# Designing an antibody Fv against a PilZ domain-containing protein

This site asks a binder to handle several kinds of chemistry at once. A loop offers both aliphatic side chains and exposed backbone, neighbouring strands mix hydrophobic and polar groups, and the start of a helix is crowded with acids. Any polar group that the antibody shields from water needs a new partner.

The target is a PilZ domain-containing protein: MHIGQDTQQRDDRRAHRKSVESTEPVINVITGLSMGHIGNMSRTGVMLIGATRPDSNAIYQIILPLPLKNGTTLNIEVGVQEQWHDQAASTDQYWVGYRIVAISDEDHARLQNWLELPE

The starting Fv has a heavy chain (HC) and a light chain (LC): VH: QVQLKQSGAELMKPGASVKISCKATGYTFTDYWMEWVKQRPGHGLEWIGEINPEYGKTNYNEKFKGKATLTADTSSNTAYMQLSSLTSEDSAVYYCARLQIRLSRRGFIRSMDFWGQGTSVTVSS VL: DIQLTQSPASLSASVGETVTITCRASGNIDRRLAWYQQKQGKSPQLLVYNADSLEDGVPSRFSGSGSGTQYSLKINSLQPEDFGNYYCQHRYLLLATFGGGTKLELK

This is the structural model for those sequences.
Amino acid sequence: MHIGQDTQQRDDRRAHRKSVESTEPVINVITGLSMGHIGNMSRTGVMLIGATRPDSNAIYQIILPLPLKNGTTLNIEVGVQEQWHDQAASTDQYWVGYRIVAISDEDHARLQNWLELPE
Amino acid sequence: QVQLKQSGAELMKPGASVKISCKATGYTFTDYWMEWVKQRPGHGLEWIGEINPEYGKTNYNEKFKGKATLTADTSSNTAYMQLSSLTSEDSAVYYCARLQIRLSRRGFIRSMDFWGQGTSVTVSS
Amino acid sequence: DIQLTQSPASLSASVGETVTITCRASGNIDRRLAWYQQKQGKSPQLLVYNADSLEDGVPSRFSGSGSGTQYSLKINSLQPEDFGNYYCQHRYLLLATFGGGTKLELK
């Protein structure tokens, strides 16, 4: 993906990435197991930090716990596909980039609103 | 071909515990969540919780935490629900049901596509 | 938590009639709704998933519709085997909720 190589006619690929400090678990809906926690997000992608390397290009349905300033959590369900992974400095930890490939209209709106909130 | 066969009716005294079984045939038991549902006479259906047989992971309706305990035995393809400290409010028909998951462009769709025949539990007063 | 209110609670109809039952959610459920049929003395059976998708083997006289907070199950040209109870169900974020049910009786 050539986000930084595009011409001045760039489109919506310039999504803002919002960092997440919370360690609330991201739950895989199919297995019920944690996939780690959110490192950062955009309207089209999420980076997770976790203990397990995912299968390349695999698709997952997950619950994303989006933290709010008031200490509560806005939960959304999304379908995601693995794009890349990297092993963290610890051998037990992976950083994994996912693309959002399925999201309901309401959860899409919730995500957009959440991304516009101050960090 | 898919069948969920539940154990037979139970007559119980208050304060006792009961364990209901749900034996699955005709599909790969570990590929699907097993759901549990309560139906009291004159009341509708009430979701109790679910278990993933492969990992033993459970999700409960908060109302049933401490009342219901879900387990699964992959060697016999059987899911179990134990109800503890029985009261008359636990008198009901209990169902197991398989959770079907379908992919759509809007996400994963989950529904209970096959149901057991039900197990009647009667708690005497 | 989402609550589902079905109406009517009971309904009498004749064979050949067309009926509609409704399910109202306390908040937007974004079409995350299923319909189940329970005939007298039997287990529930899935009729509709995803608000308007018909389960395999269910007669085409059944149809689901709706969006947001308002959903309906329509039964065209009732048959004798259609009488019984009907339940809507919502499922989201590891929680499932049933409506209170609608009893459909032969007039």

All structures and outcomes here are computed predictions, not measurements. Numbering runs sequentially along each chain, without an antibody numbering scheme. Each mutant is built on and compared with the baseline, the best design up to that point.

## 1. HC Lys57 to Arg

HC Lys57, in CDR-H2, rests against target Gly32. Carrying Arg here, the binder forms a predicted interaction that matches the baseline's, so the edit is not kept. Arg hydrogen-bonds to the Gly32 backbone and reaches target Leu33, while LC Tyr92 loses its hydrogen bond to target Arg110. These changes may offset each other.

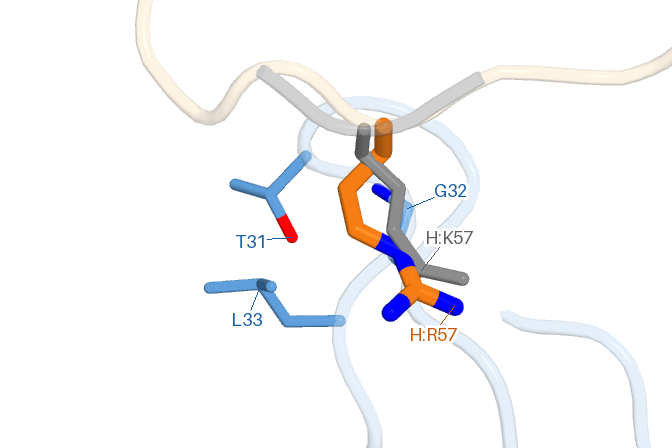
HC Lys57 to Arg beside target Thr31, Gly32 and Leu33, with the old side chain gray, the new one orange and the target blue. Throughout, dashed lines are the polar contacts of just the one model drawn; the discussion ignores those that don't recur across predictions.

## 2. HC Tyr55 to Gln and HC Lys57 to Tyr

These CDR-H2 residues cover one target loop, Tyr55 lying against Thr31 and Leu33, and Lys57 against Gly32. When both edits are introduced, predicted binding is greatly weakened, and they are dropped. The complex cannot be placed reliably, so there are no new contacts to interpret. Removing the ring at 55 or crowding position 57 could be responsible.

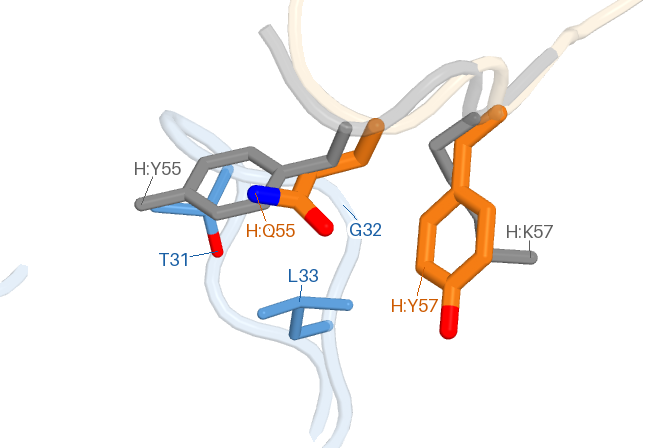
HC Tyr55 to Gln and HC Lys57 to Tyr, with target Thr31, Gly32 and Leu33.

## 3. HC Ser111 to Tyr

HC Ser111, in CDR-H3, has no lasting contact with the target. What Tyr does to predicted binding is strengthen it, and this mutant becomes the baseline.

Tyr111 makes no steady contact either. However, HC Leu103 now meets target Gln61 and Ala102, and HC Trp33 hydrogen-bonds to the target Val29 backbone, while HC Phe108 gives up contact with target Ile30 and its backbone hydrogen bond to Gln61. The larger side chain may act indirectly by reshaping CDR-H3.

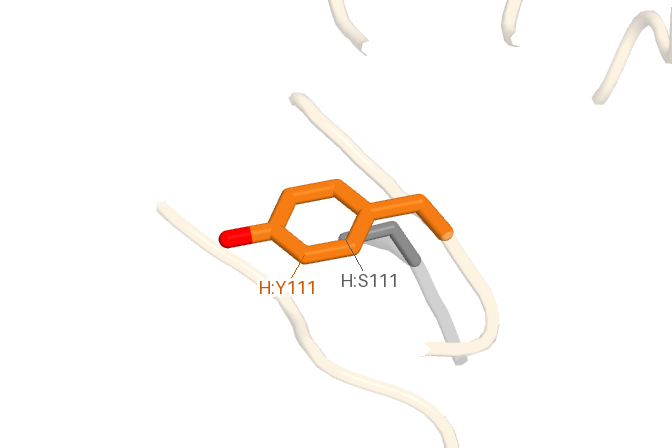
HC Ser111 to Tyr, with no target residue near enough to draw.

## 4. HC Tyr55 to Asn and LC Arg32 to Trp

HC Tyr55 covers target Thr31 and Leu33. LC Arg32, in CDR-L1, hydrogen-bonds to target Ser104 and forms a salt bridge with Asp107, close to the like-charged Arg110. The predicted result is a loss relative to the baseline, and neither edit stays.

Asn55 hydrogen-bonds to the Thr31 backbone but leaves Leu33 uncovered, and Trp32 only grazes Ser104. HC Trp33 and HC Asn52 also lose hydrogen bonds to the target loop. Either edit could explain the decline.

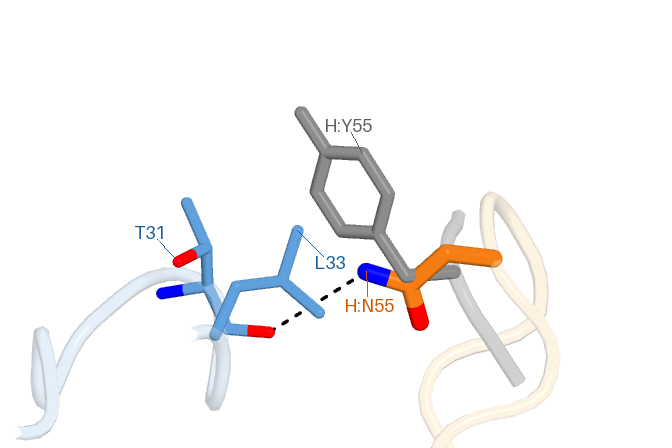
HC Tyr55 to Asn, with target Thr31 and Leu33.

## 5. LC Ile29 to Asn

LC Ile29, in CDR-L1, makes no steady target contact. With Asn here, the modelled interaction is weaker than the baseline's, so Ile stays. Asn makes no steady contact either, but HC Leu103 loses its packing and HC Arg105 loses a backbone hydrogen bond to target Ile103. This position commonly anchors CDR-L1 in the antibody core, so a polar replacement may unsettle the neighbouring loops.

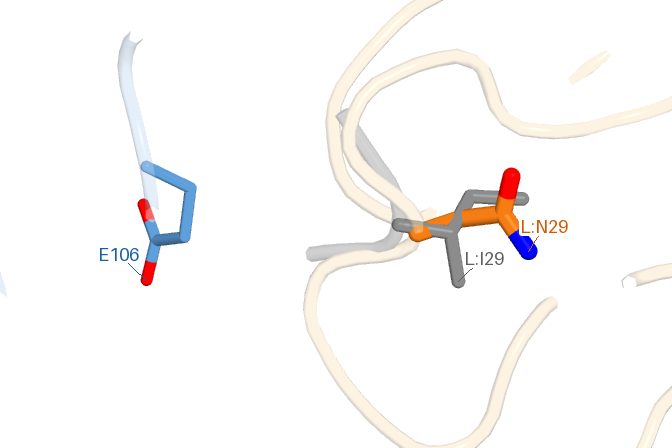
LC Ile29 to Asn, with target Glu106.

## 6. HC Ile101 to Glu

HC Ile101, in CDR-H3, sits against target Ile30. When Glu is introduced, predicted binding is sharply weakened, and the edit is rejected. Glu hardly reaches Ile30, and HC Leu103 and HC Phe108 both change partners. The likely cost is replacing a hydrophobic match with a carboxylate that finds no compensating charge.

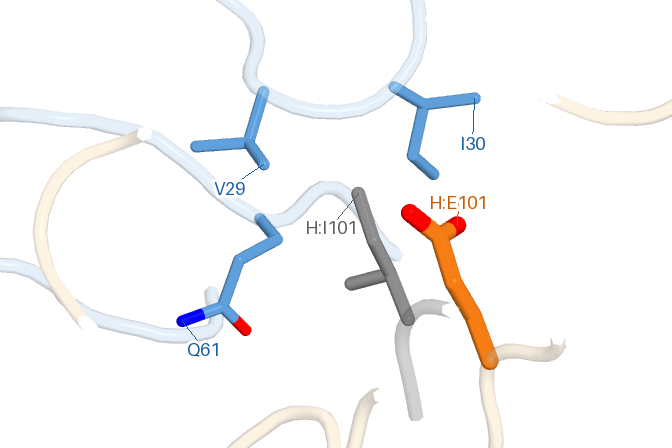
HC Ile101 to Glu, with target Val29, Ile30 and Gln61.

## 7. HC Asn52 to Tyr

HC Asn52, in CDR-H2, hydrogen-bonds to the backbone of target Ile30. The edit strengthens predicted binding and enters the baseline. Tyr trades that bond for packing against target Ile30 and Thr31, and LC Leu93 gains contact with target Ile76. Broader coverage of the loop plausibly repays the lost bond in this background.

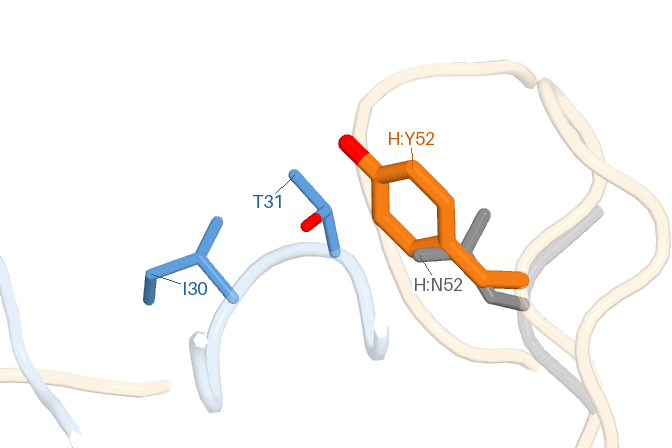
HC Asn52 to Tyr, with target Ile30 and Thr31.

## 8. HC Arg106 to Asn

HC Arg106, in CDR-H3, forms a salt bridge with target Asp105. For the Asn mutant, the computed result is parity with the baseline, which keeps Arg. Asn only brushes target Ile103 and Ser104, and LC Asn28 loses its packing with target Glu106. The salt bridge seems to contribute little, perhaps because water competes well for both charges.

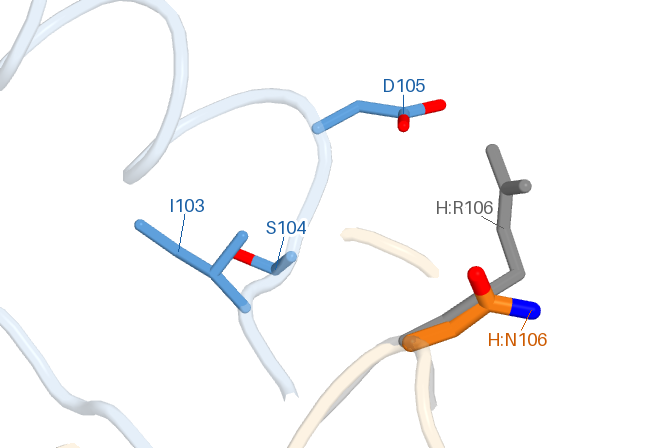
HC Arg106 to Asn, with target Ile103, Ser104 and Asp105.

## 9. HC Ser104 to Met and HC Gly107 to Tyr

Both are small CDR-H3 residues in slight contact with the target, Ser104 at Ala102 and Gly107 at target Ile103 and Ser104. Carrying both edits, the binder forms a weaker predicted interaction, and the pair is discarded.

Met104 has no steady partner, Tyr107 leans on target Ala102, and the pose shifts. HC Trp33, Tyr52 and Tyr55 lose contacts with the target loop, and HC Arg106 approaches the like-charged target Arg99. Added bulk or the loss of glycine's flexibility may force this movement.

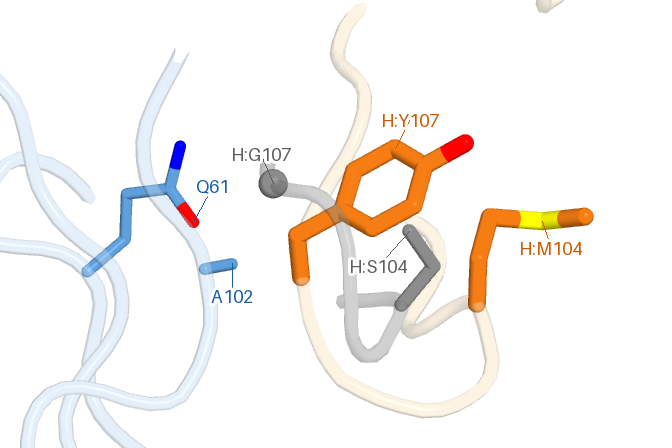
HC Ser104 to Met and HC Gly107 to Tyr near target Gln61 and Ala102, with the old binder laid onto the new pose.

## 10. HC Glu54 to Lys and HC Lys57 to Arg

In CDR-H2, Glu54 has no steady target contact, and Lys57 now only skims target Thr31 and Gly32. When both edits are introduced, predicted binding is improved, and both carry forward.

Lys54 also lacks a steady contact, while Arg57 again hydrogen-bonds to the Gly32 backbone and lies against Gly32 and Leu33. Arg57 alone made no clear difference in mutant 1, so the charge reversal at 54 may contribute. The baseline has changed since then, however, and neither edit can take the credit.

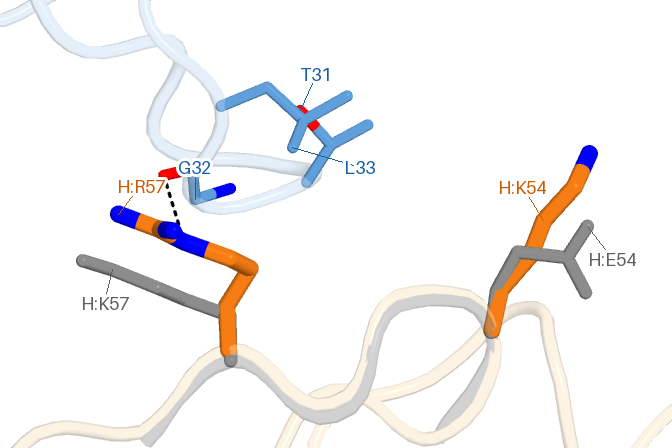
HC Glu54 to Lys and HC Lys57 to Arg, with target Thr31, Gly32 and Leu33.

## 11. HC Tyr52 to Asn and LC Asp30 to Glu

HC Tyr52 covers target Ile30 and Thr31. LC Asp30, in CDR-L1, hydrogen-bonds to target Ser104 and the Glu106 backbone. Together the edits strengthen predicted binding, giving a new baseline.

Asn52 restores its bond to the Ile30 backbone. Glu30 keeps the bonds Asp made, adds one to the target Asp105 backbone and rests against Glu106. The first turn of a helix exposes backbone NH groups, which a longer acid may reach more easily, despite the nearby charge of Asp105. Glu30 is not tested alone, so its share is uncertain.

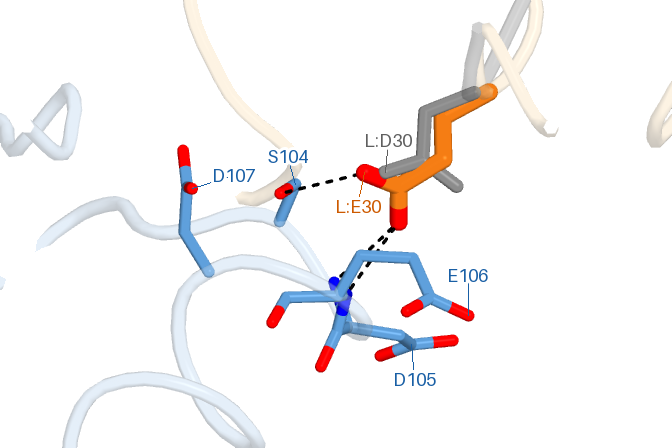
LC Asp30 to Glu, with target Ser104, Asp105, Glu106 and Asp107.

## 12. HC Phe108 to Gln

HC Phe108, in CDR-H3, nestles among target Val29, Gln61, Ile62, Glu77 and Val78. The predicted result for Gln is a loss, so Phe remains. Gln still meets Val29, Gln61 and Glu77, and it hydrogen-bonds to the backbones of Ile62 and Val78. Those bonds apparently do not repay the cost of dehydrating an amide and removing the ring.

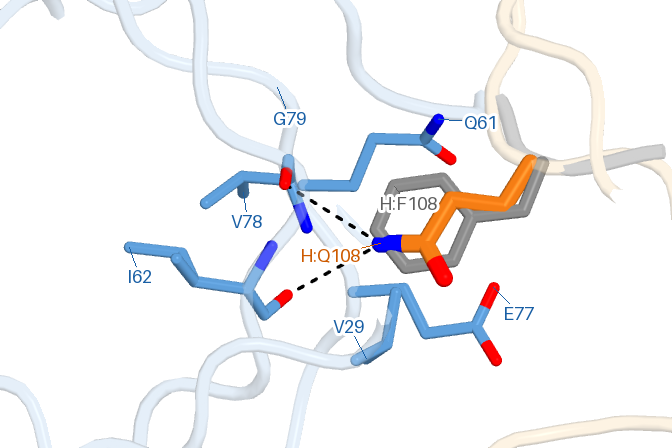
HC Phe108 to Gln, with target Val29, Gln61, Ile62, Glu77, Val78 and Gly79.

## 13. HC Arg102 to Glu

HC Arg102, in CDR-H3, makes only glancing contact with target Gln61. With Glu, the predicted interaction matches the baseline's, and the edit is set aside. Glu is equally remote from Gln61. In contrast to neighbouring HC Ile101, this side chain probably faces solvent, where either charge is acceptable.

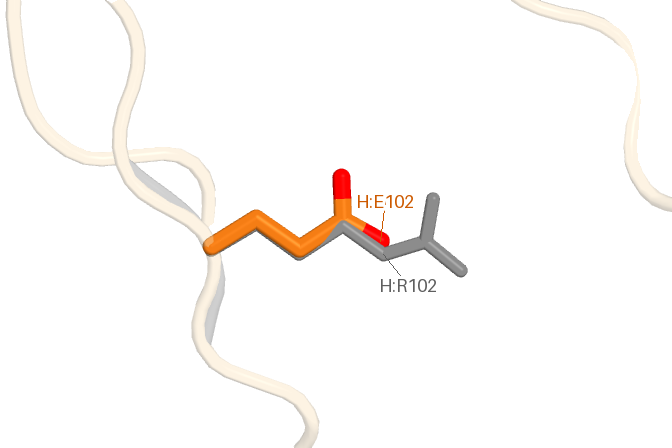
HC Arg102 to Glu, with no target residue within drawing range.

## 14. LC Arg32 to Thr and LC Tyr92 to Arg

LC Arg32 now forms salt bridges with target Glu77 and Asp107 and hydrogen-bonds to Ser104. LC Tyr92, in CDR-L3, lies against Glu77 and Asp107 and hydrogen-bonds to Asp107 and target Arg110. When both are replaced, predicted binding is essentially unchanged, and the baseline stands.

Thr32 has no steady contact, but Arg92 takes over the salt bridges and hydrogen-bonds to the target Asn75 backbone, although it sits near Arg110. This suggests that the acids can accept a positive partner from either loop.

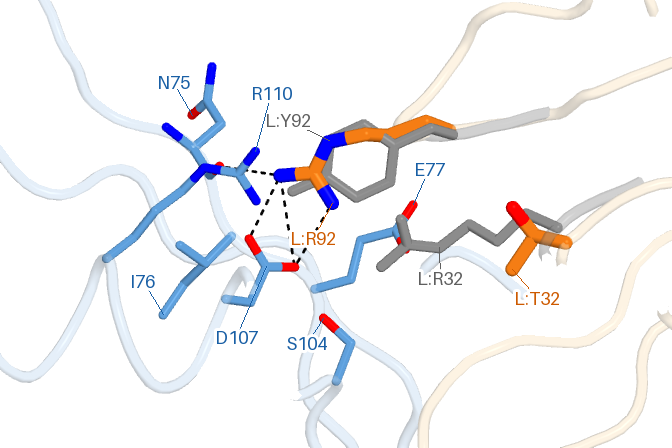
LC Arg32 to Thr and LC Tyr92 to Arg, with target Asn75, Ile76, Glu77, Ser104, Asp107 and Arg110.

## 15. LC Tyr92 to Val

Here LC Tyr92, which spans target Glu77, Asp107 and Arg110, is edited alone. Val weakens predicted binding and is not kept. It scarcely reaches Glu77, and LC Arg32 loses its salt bridge to Asp107. Taken with mutant 14, this suggests that the position needs reach and a polar tip.

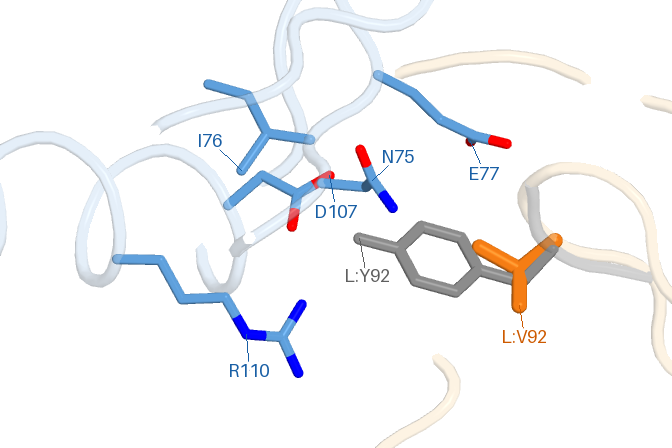
LC Tyr92 to Val, with target Asn75, Ile76, Glu77, Asp107 and Arg110.

## 16. HC Leu103 to Thr

HC Leu103, in CDR-H3, fits against target Gln61, Gly79 and Ala102. The computed result for Thr is a loss relative to the baseline, so Leu stays. Thr contacts and hydrogen-bonds to Gln61 but no longer reaches Gly79 or Ala102, and LC Arg32 loses its salt bridge to target Glu77. The shorter side chain probably leaves this patch underfilled.

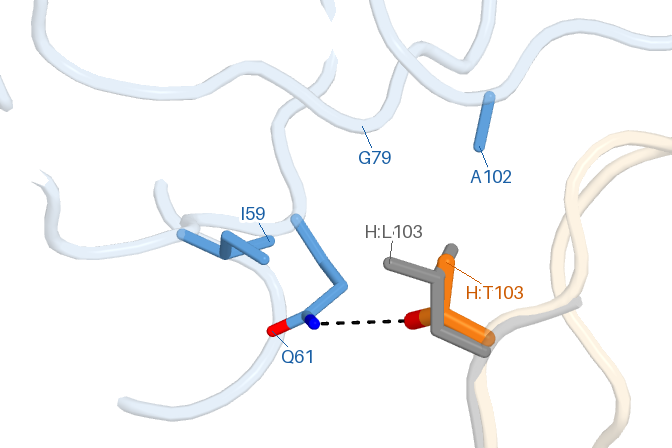
HC Leu103 to Thr, with target Ile59, Gln61, Gly79 and Ala102.

## 17. HC Arg105 to Pro

HC Arg105, in CDR-H3, makes a backbone-to-backbone hydrogen bond with target Ile103. Carrying Pro, the binder is predicted to match the baseline, and the edit is not adopted. The bond survives, which points to the binder's carbonyl, since proline has no backbone NH. HC Arg106 loses its backbone bond to target Ser104 without evident cost.

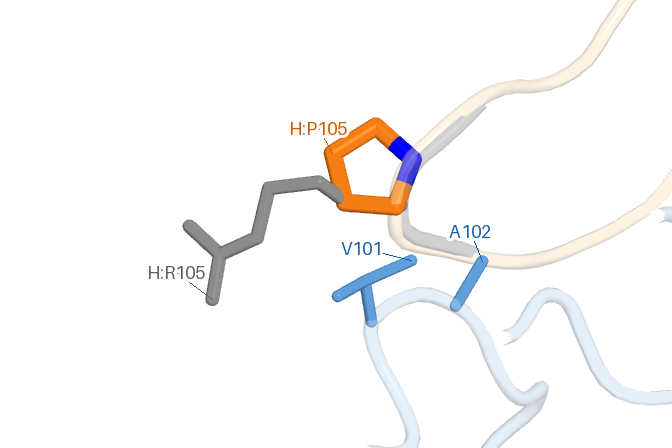
HC Arg105 to Pro, with target Val101 and Ala102.

## What the predictions favor

The best design is mutant 11, which is predicted to bind far better than the start, with a confidently modelled interface. It carries HC Glu54 to Lys, HC Lys57 to Arg, HC Ser111 to Tyr and LC Asp30 to Glu, with HC Asn52 restored.

Its sequence is: VH: QVQLKQSGAELMKPGASVKISCKATGYTFTDYWMEWVKQRPGHGLEWIGEINPKYGRTNYNEKFKGKATLTADTSSNTAYMQLSSLTSEDSAVYYCARLQIRLSRRGFIRYMDFWGQGTSVTVSS VL: DIQLTQSPASLSASVGETVTITCRASGNIERRLAWYQQKQGKSPQLLVYNADSLEDGVPSRFSGSGSGTQYSLKINSLQPEDFGNYYCQHRYLLLATFGGGTKLELK

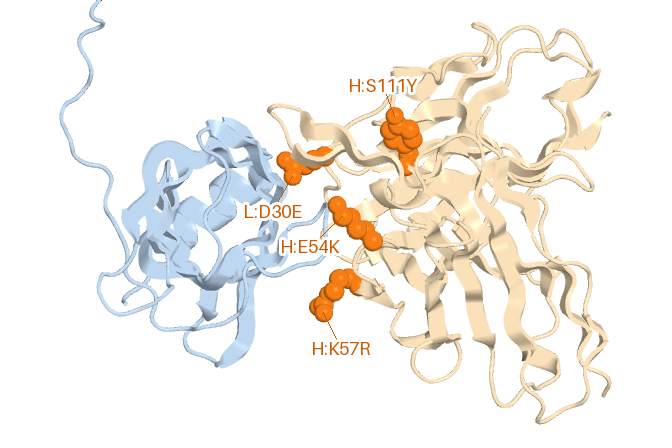
The final complex, with the target pale blue, the binder pale orange and side chains that differ from the start as orange spheres.

Along the target loop from Val29 to Leu33, the predictions favor nonpolar cover combined with hydrogen bonds to the backbone. HC Ile101 and Tyr55 supply cover, while HC Trp33, Asn52 and Arg57 supply the bonds. Tyr also serves at HC position 52. On the strands around target Gln61, they favor an aromatic at HC 108 and a hydrophobic side chain with leucine's reach at HC 103.

Near the helix, they favor an acid at LC 30 facing the backbone NH groups, an arginine within reach of target Glu77 and Asp107, and a long, polar-tipped residue at LC 92. Away from the contacts, HC Tyr111 and LC Ile29 are worth keeping, probably for loop shape, whereas HC positions 102, 105 and 106 tolerate the replacements tried.

The predictions argue against placing a charge beside target Ile30, trading the packing of HC Phe108 or Leu103 for hydrogen bonds, shortening LC 92 to a small nonpolar residue, and enlarging HC 104 and 107 together.